Design review of a minibinder against a PqiC family protein from Vibrio taketomensis

Target sequence: MRYILMVCCLALVACSSQPTSNNQQYLLPDSEQAIVASSKAPLLVIDVELAQYLDVDGIVYRVSDSEVIEAKQNQWAMDLRRQLQNQIVAQLKAKQTQYWPVQLNNALKTQDSDSLVVNIERFNGSYTGDAQVSGEWMLISPEGKIHQVQTFNYAVPLDNEGYAALVKAMSEGLQMVTDEISASF

Starting binder, 70 residues: SEVERILRETEERLNELVDGYPETGDAAGVTRAMNSTVSSATKAVADSEEGLMSLMGLQKKAKERLKALQ

The predicted pose of the binder on its target:
């Protein structure tokens, strides 16, 4: 009786000591800008590549020049690579008329279309007090000739505290990237 | 808590660094010291996701104060 009660109490304490997961999930906010691109314009195939450390479920935070951590309680609601592809397509549709941007898919492997490859090297909060959005983009012909290569490196201050403000700041950095890309067309 | 202590100490240190800027006029040196301070604190509270955001906020405010002195 007493030993059974002690074992039950220890089991209850062990169960009650487990932290409840308090997960928050985030999407990059959609652009509200009107589409100006024409669906009759030449296609532009959008292909986003993430640095391997960014290809994770949690929002990434840089703790030093060489160290990062992944948030466990603040996660992307949808795969970050896919979110970035969707956002770049939507933002370029609102910012330029030279191309009709489309997401990379198997049907496009046989198309004679230019490609935009966007390599994301940083997309994180930082101990430096800002959101970092950096990488490079390439405009490539169907034959594999590189028309343009540009690097980008944006540090965006948060307008508030917390992960929601961090996501907003990273989204603002992405808008700066698509502003630069669209201006180069 | 340990996170709260680290946040208070970090804020105090950042204020000391920014307050010292007029003596040297070396904004880059102050910024490097601020970055080192926050990086060490960030590593110490890496298990607290709220603590990380609070440190980021402290660094942002200290940078704004430093800019205002320039």
């Amino acid at each position: 009786m007493r030993y059974i009660l002690m074992v039950c109490c220890l089991a209850l304490v062990a169960c009650s000591s487990q932290p409840t997961s308090n997960n928050q999930q985030y999407l990059l906010p959609d652009s509200e800008q009107a589409i100006v691109a024409s669906s009759k314009a030449p296609l532009l195939v959008i292909d986003v590549e993430l640095a391997q450390y960014l290809d994770v479920d949690g929002i990434v935070y840089r703790v030093s020049d060489s160290e990062v951590i992944e948030a466990k309680q603040n996660q992307w609601a949808m795969d970050l690579r896919r979110q970035l592809q969707n956002q770049i397509v939507a933002q370029l549709k609102a910012k330029q008329t030279q191309y009709w941007p489309v997401q990379l898919n198997n049907a496009l492997k046989t198309q004679d279309s230019d490609s935009l490859v966007v390599n994301i090297e940083r997309f994180n909060g930082s101990y430096t007090g800002d959101a970092q959005v950096s990488g490079e983009w390439m405009l490539i012909s169907p034959e594999g000739k590189i028309h343009q290569v540009q690097t980008f490196n944006y540090a965006v201050p948060l307008d508030n505290e917390g992960y929601a403000a961090l996501v907003k700041a990273m989204s603002e950095g992405l808008q700066m990237v698509t502003d630069e890309i669209s201006a180069s067309f | 808590s340990e996170v709260e202590r680290i946040l208070r100490e970090t804020e105090e240190r950042l204020n000391e660094l920014v307050d010292g800027y007029p003596e040297t006029g070396d904004a880059a040196g102050v910024t490097r010291a601020m970055n080192s301070t926050v990086s060490s604190a960030t590593k110490a509270v890496a298990d607290s996701e709220e603590g990380l955001m609070s440190l980021m906020g402290l660094q942002k405010k200290a940078k704004e104060r430093l800019k205002a002195l320039q």

The site spans target strands carrying Y61, V63, E67 and I69, loops at A71 to Q73, Y127 to D130 and P157 to G162, and a helix bearing Y163 and L166. The binder meets it with its second and third helices. Nothing here has been measured in a laboratory, and all structures and outcomes are computed. Each mutant is compared with the template, the best design so far, which is initially the starting binder.

M56Y/K60N is predicted to bind much worse. Both positions lie in the third helix. M56 nestles among target Y61, G125, G129, D130 and L158, whereas tyrosine reaches S126 and leaves G129 and D130. N60 keeps the lysine's hydrogen bond to the backbone of target L158 but no longer packs against that residue. A rigid ring may fit this recess poorly, though either substitution could be responsible.

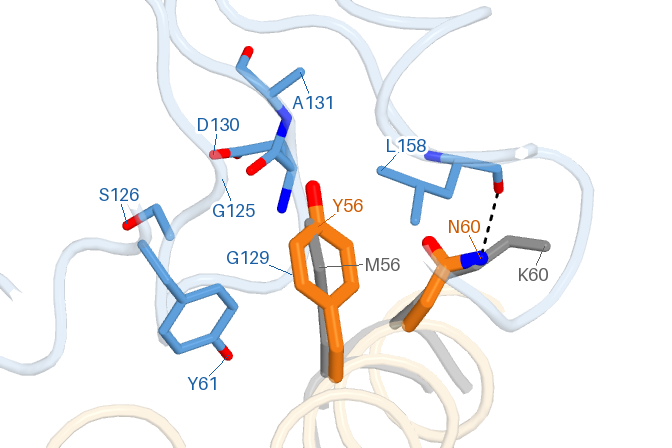
M56Y/K60N near target Y61, G129 and L158, with old side chains in gray, new ones in orange and target residues in blue. Here and below, any dashes link polar atoms that lie close in one sampled model; the text counts only contacts that most of the models share.

With K63F, farther along the third helix, computed binding goes down. The lysine donates a hydrogen bond to the backbone of target T128 and forms a salt bridge with target D130. Phenylalanine can do neither and only grazes T128, suggesting that this loop favors a polar partner.

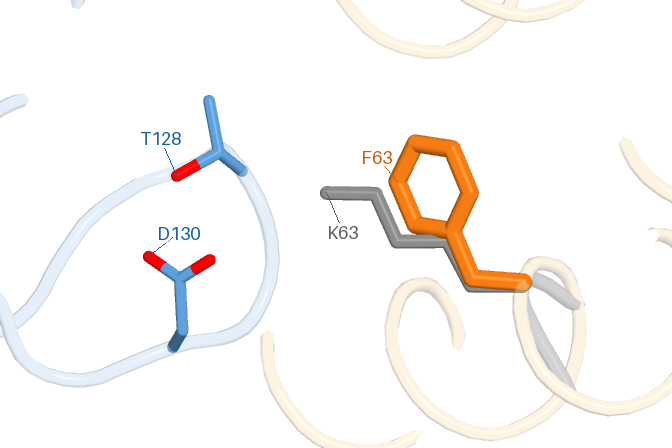
K63F beside target T128 and D130.

S39V/T42I, in the second helix, is expected to reduce affinity sharply. Valine lacks the hydroxyl with which S39 bonds to the backbone of target V63. Isoleucine touches target V63 and Y127 but gives up the threonine's contact with Y61, and binder K43 loses its salt bridge to target E67. Together, the hydrophobic side chains appear to be poor replacements for small polar ones.

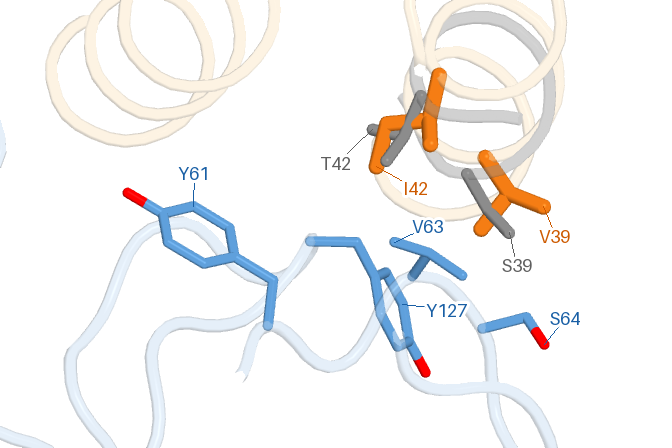
S39V/T42I with target Y61, V63, S64 and Y127.

Computed binding falls steeply for E49R/M56Q. E49, early in the third helix, hydrogen bonds to the backbone of target K72, Q73 and N74 and to the N74 side chain. Arginine abandons this network for target Q24, while Q56 trades the methionine's packing for hydrogen bonds to target Y61 and the G162 backbone. The binder shifts, and the charge reversal cannot be separated from the added polarity at 56.

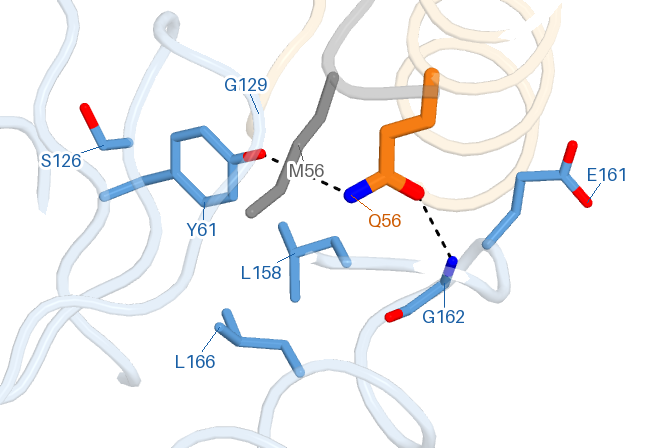
M56Q among target Y61, L158, E161 and G162.

V38P/L52F is predicted to bind worse. Proline, which tends to disrupt helices, loses the valine's contact with target Y127 on the second helix. L52 in the third helix rests on target Y61 and I69, but phenylalanine leaves I69 for V63, S126 and Y127. Binder S39 also loses its hydrogen bond, so the ring's new contacts may not offset a disturbed second helix.

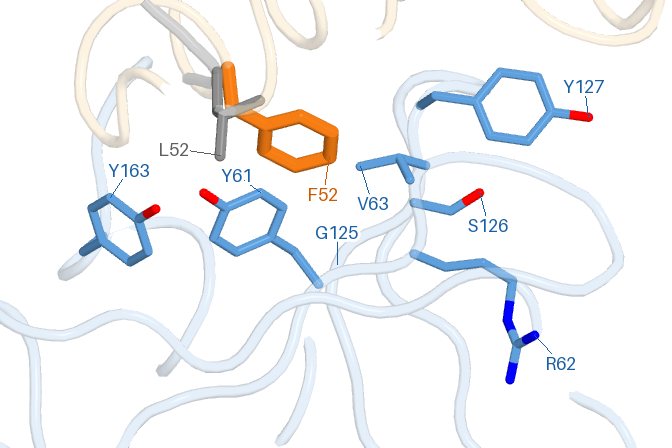
L52F near target Y61, V63, S126 and Y127.

E49M is expected to reduce affinity greatly. Methionine lies against target Y61, G162 and Y163 in a different binding pose, with none of the glutamate's hydrogen bonds. Because this substitution stands alone, it is good evidence for an anchoring role at 49. A carboxylate suits backbone NH groups, and a hydrophobic chain of similar length offers them little.

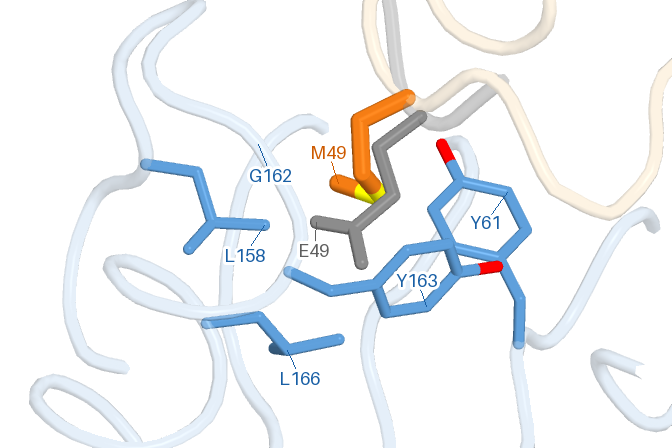
E49M with target Y61, G162 and Y163, with the old binder laid onto the new pose.

For S39V/Q59D, computed binding drops heavily. S39 normally bonds to the target V63 backbone, and Q59, in the third helix, lies against target T128 and G129. The mutant yields no reliable placement, so its contacts cannot explain the result. Losing the hydroxyl and bringing an acid near target D130 are both plausible costs.

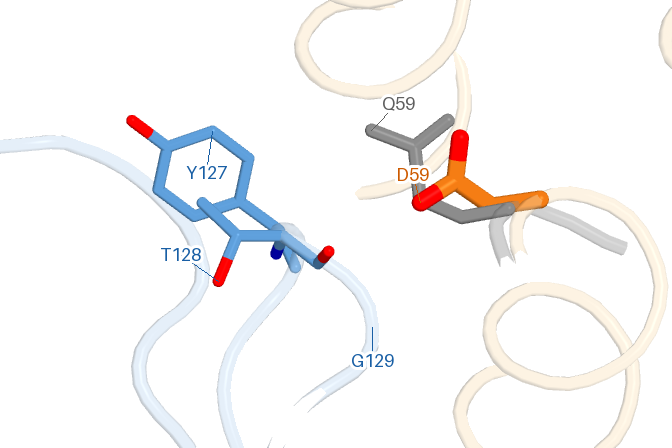
Q59D beside target Y127, T128 and G129.

M56L leaves predicted binding about the same. Leucine retains target Y61, G129 and L158 while dropping G125 and D130, and the backbone of binder L52 gains a hydrogen bond to target Y61. A medium-sized aliphatic side chain seems sufficient here. The template keeps methionine.

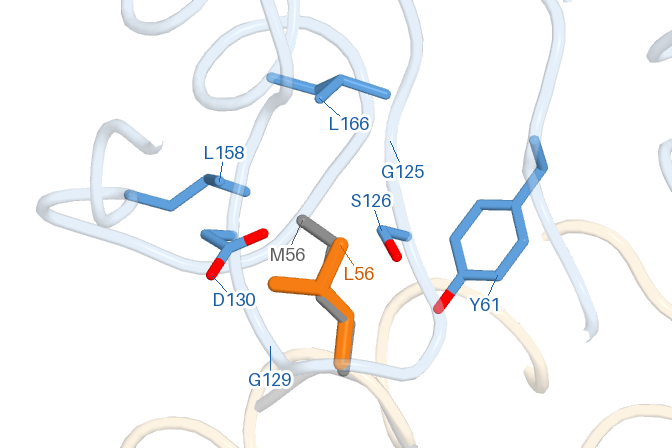
M56L among target Y61, G129 and L158.

L52V/Q59L is predicted to bind far worse. The shorter valine still touches target Y61 but misses I69, and L59 retains target T128 but not G129. Binder K60 also loses its hydrogen bond to target L158, and binder K63 its salt bridge to D130. The pair appears to loosen the hold of the third helix.

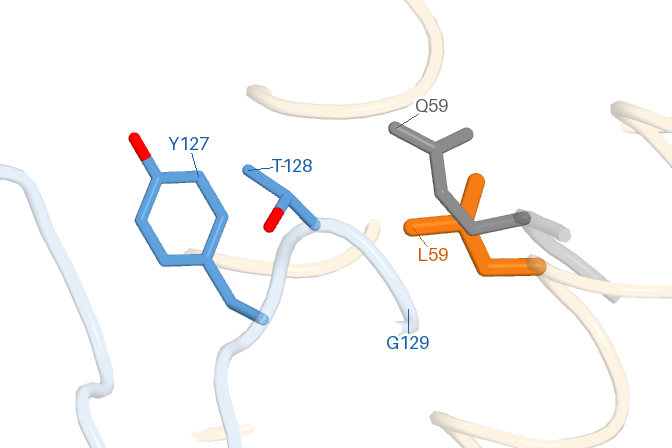
Q59L against target Y127, T128 and G129.

A46P/E49A is expected to reduce affinity by a wide margin. Position 46, in the loop between the contacting helices, only brushes target I69 with either residue. A49 touches only target Y163 and has no side-chain group to bond with K72 to N74. That loss is the likelier cause, given E49M, although proline may also strain the loop.

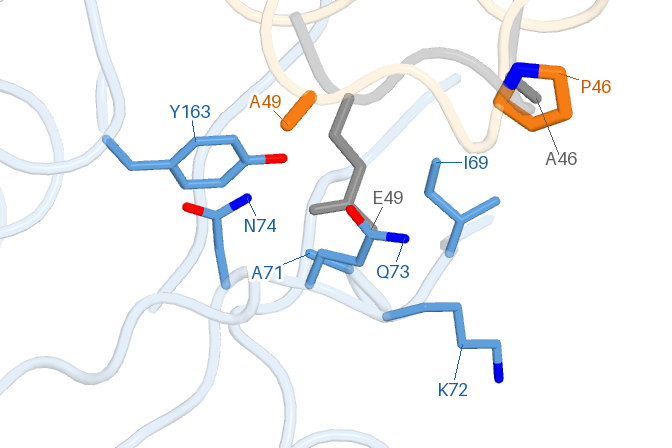
A46P/E49A with target I69, K72, Q73, N74 and Y163.

With E49D, computed binding goes up. Aspartate preserves the hydrogen bonds to target K72, Q73 and N74, and its backbone adds one to target Y163. Binder Q59 gains a bond to the target Y127 backbone, although binder K63 loses its salt bridge with D130. The shorter acid may seat the helix more snugly while keeping the same chemistry. This mutant becomes the template.

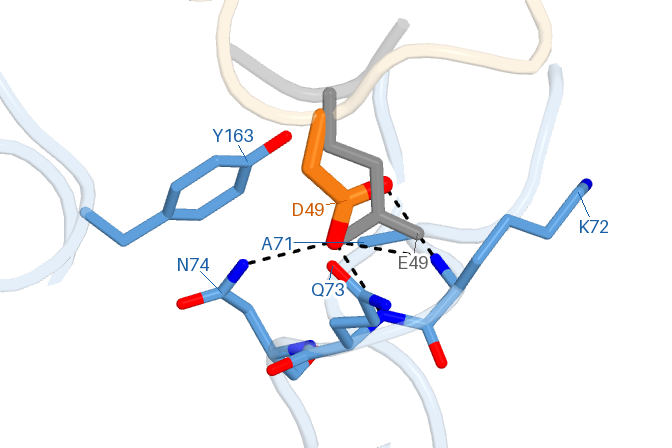
E49D with target A71 to N74 and Y163.

T42S/G57F is expected to enhance affinity. Serine keeps the threonine's contacts with target Y61 and V63 and adds a hydrogen bond to Y61. In the third helix, G57 hardly reaches target E161, whereas phenylalanine covers L158, N160 and E161. Binder M56 and K60 also pack more widely, though D49 loses its backbone bond to target Y163. Either the new hydrogen bond or the added surface could explain the gain, and both substitutions join E49D in the template.

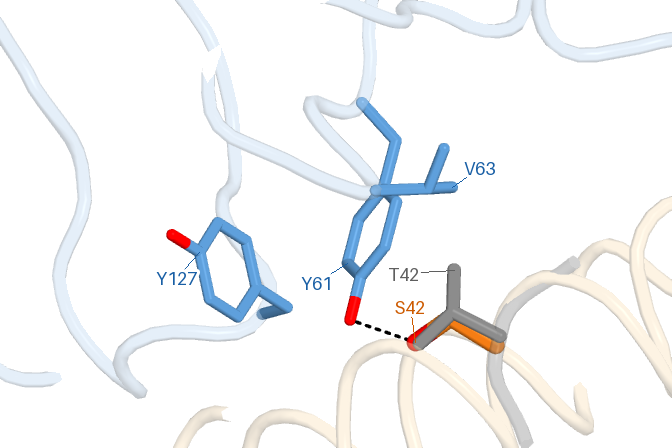
T42S beside target Y61, V63 and Y127.

Computed binding is essentially unchanged by K43R. Either residue, from the second helix, packs against target V63 and forms a salt bridge with E67, so the two positive side chains seem interchangeable. Lysine stays.

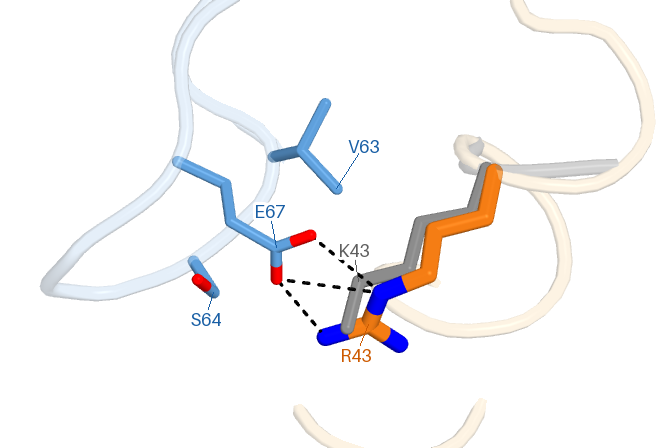
K43R near target V63, S64 and E67.

V38F/L52M is predicted to bind much worse. F38 adds target V63 to the valine's contact with Y127, and M52 touches target Y61 and I69 just as leucine does. However, binder S39 and S42 lose their hydrogen bonds to the target, and the return of the K63 salt bridge does not compensate. The bulky ring may displace the second helix, but neither substitution is tested alone.

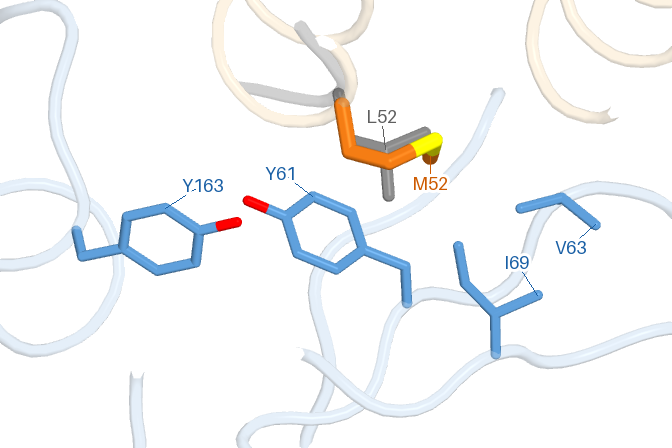
L52M with target Y61, V63, I69 and Y163.

D49E/F57R makes little difference to predicted affinity. Glutamate maintains the hydrogen bonds to target K72 to N74, while arginine touches only E161 of the loop that phenylalanine covers. The contacts do not explain why this reduced packing is tolerated, but neither D49 nor F57 appears indispensable. The template is retained.

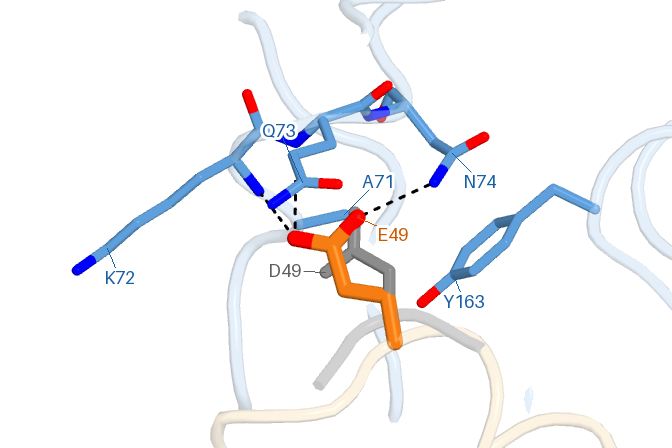
D49E with target A71 to N74 and Y163.

The best design overall is T42S/E49D/G57F, predicted to bind far better than the starting binder: SEVERILRETEERLNELVDGYPETGDAAGVTRAMNSTVSSASKAVADSDEGLMSLMFLQKKAKERLKALQ

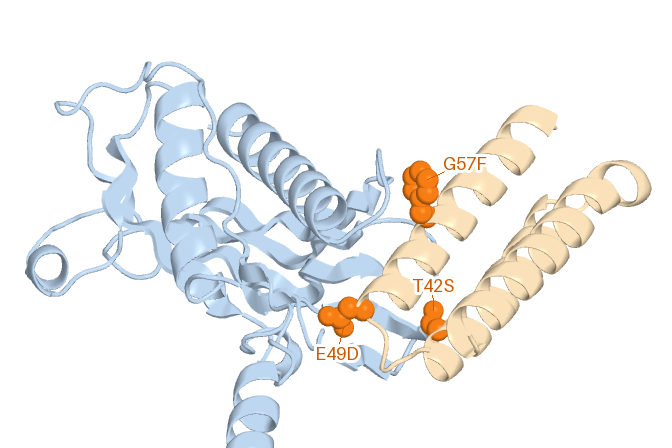
The final complex, with the target in pale blue, the binder in pale orange and side chains that differ from the start as orange spheres.

The predictions most clearly favor an acid at binder position 49, facing the backbone of target K72 to N74. Aspartate is preferred in the direct comparison and glutamate also serves, while every mutant without an acid there is predicted to bind far worse. Around target Y61, the models favor aliphatic packing from L52, M53 and methionine or leucine at 56. M53 is never varied, and the unfavorable results for other residues at 52 and 56 all come from paired substitutions.

On the second helix, the favored arrangement is V38 against target Y127, small hydroxyl side chains at 39 and 42 bonding to the V63 backbone and Y61, and lysine or arginine at 43 opposite E67. On the third, it is Q59, K60 and K63 bonding to the target backbone at Y127, L158 and T128, with room for phenylalanine or arginine at 57. The salt bridge to target D130 seems optional, since the best design lacks it. The predictions argue against trading these polar side chains for hydrophobic ones and, less firmly, against proline at 38 or 46 and aromatic rings at 38, 52 or 56.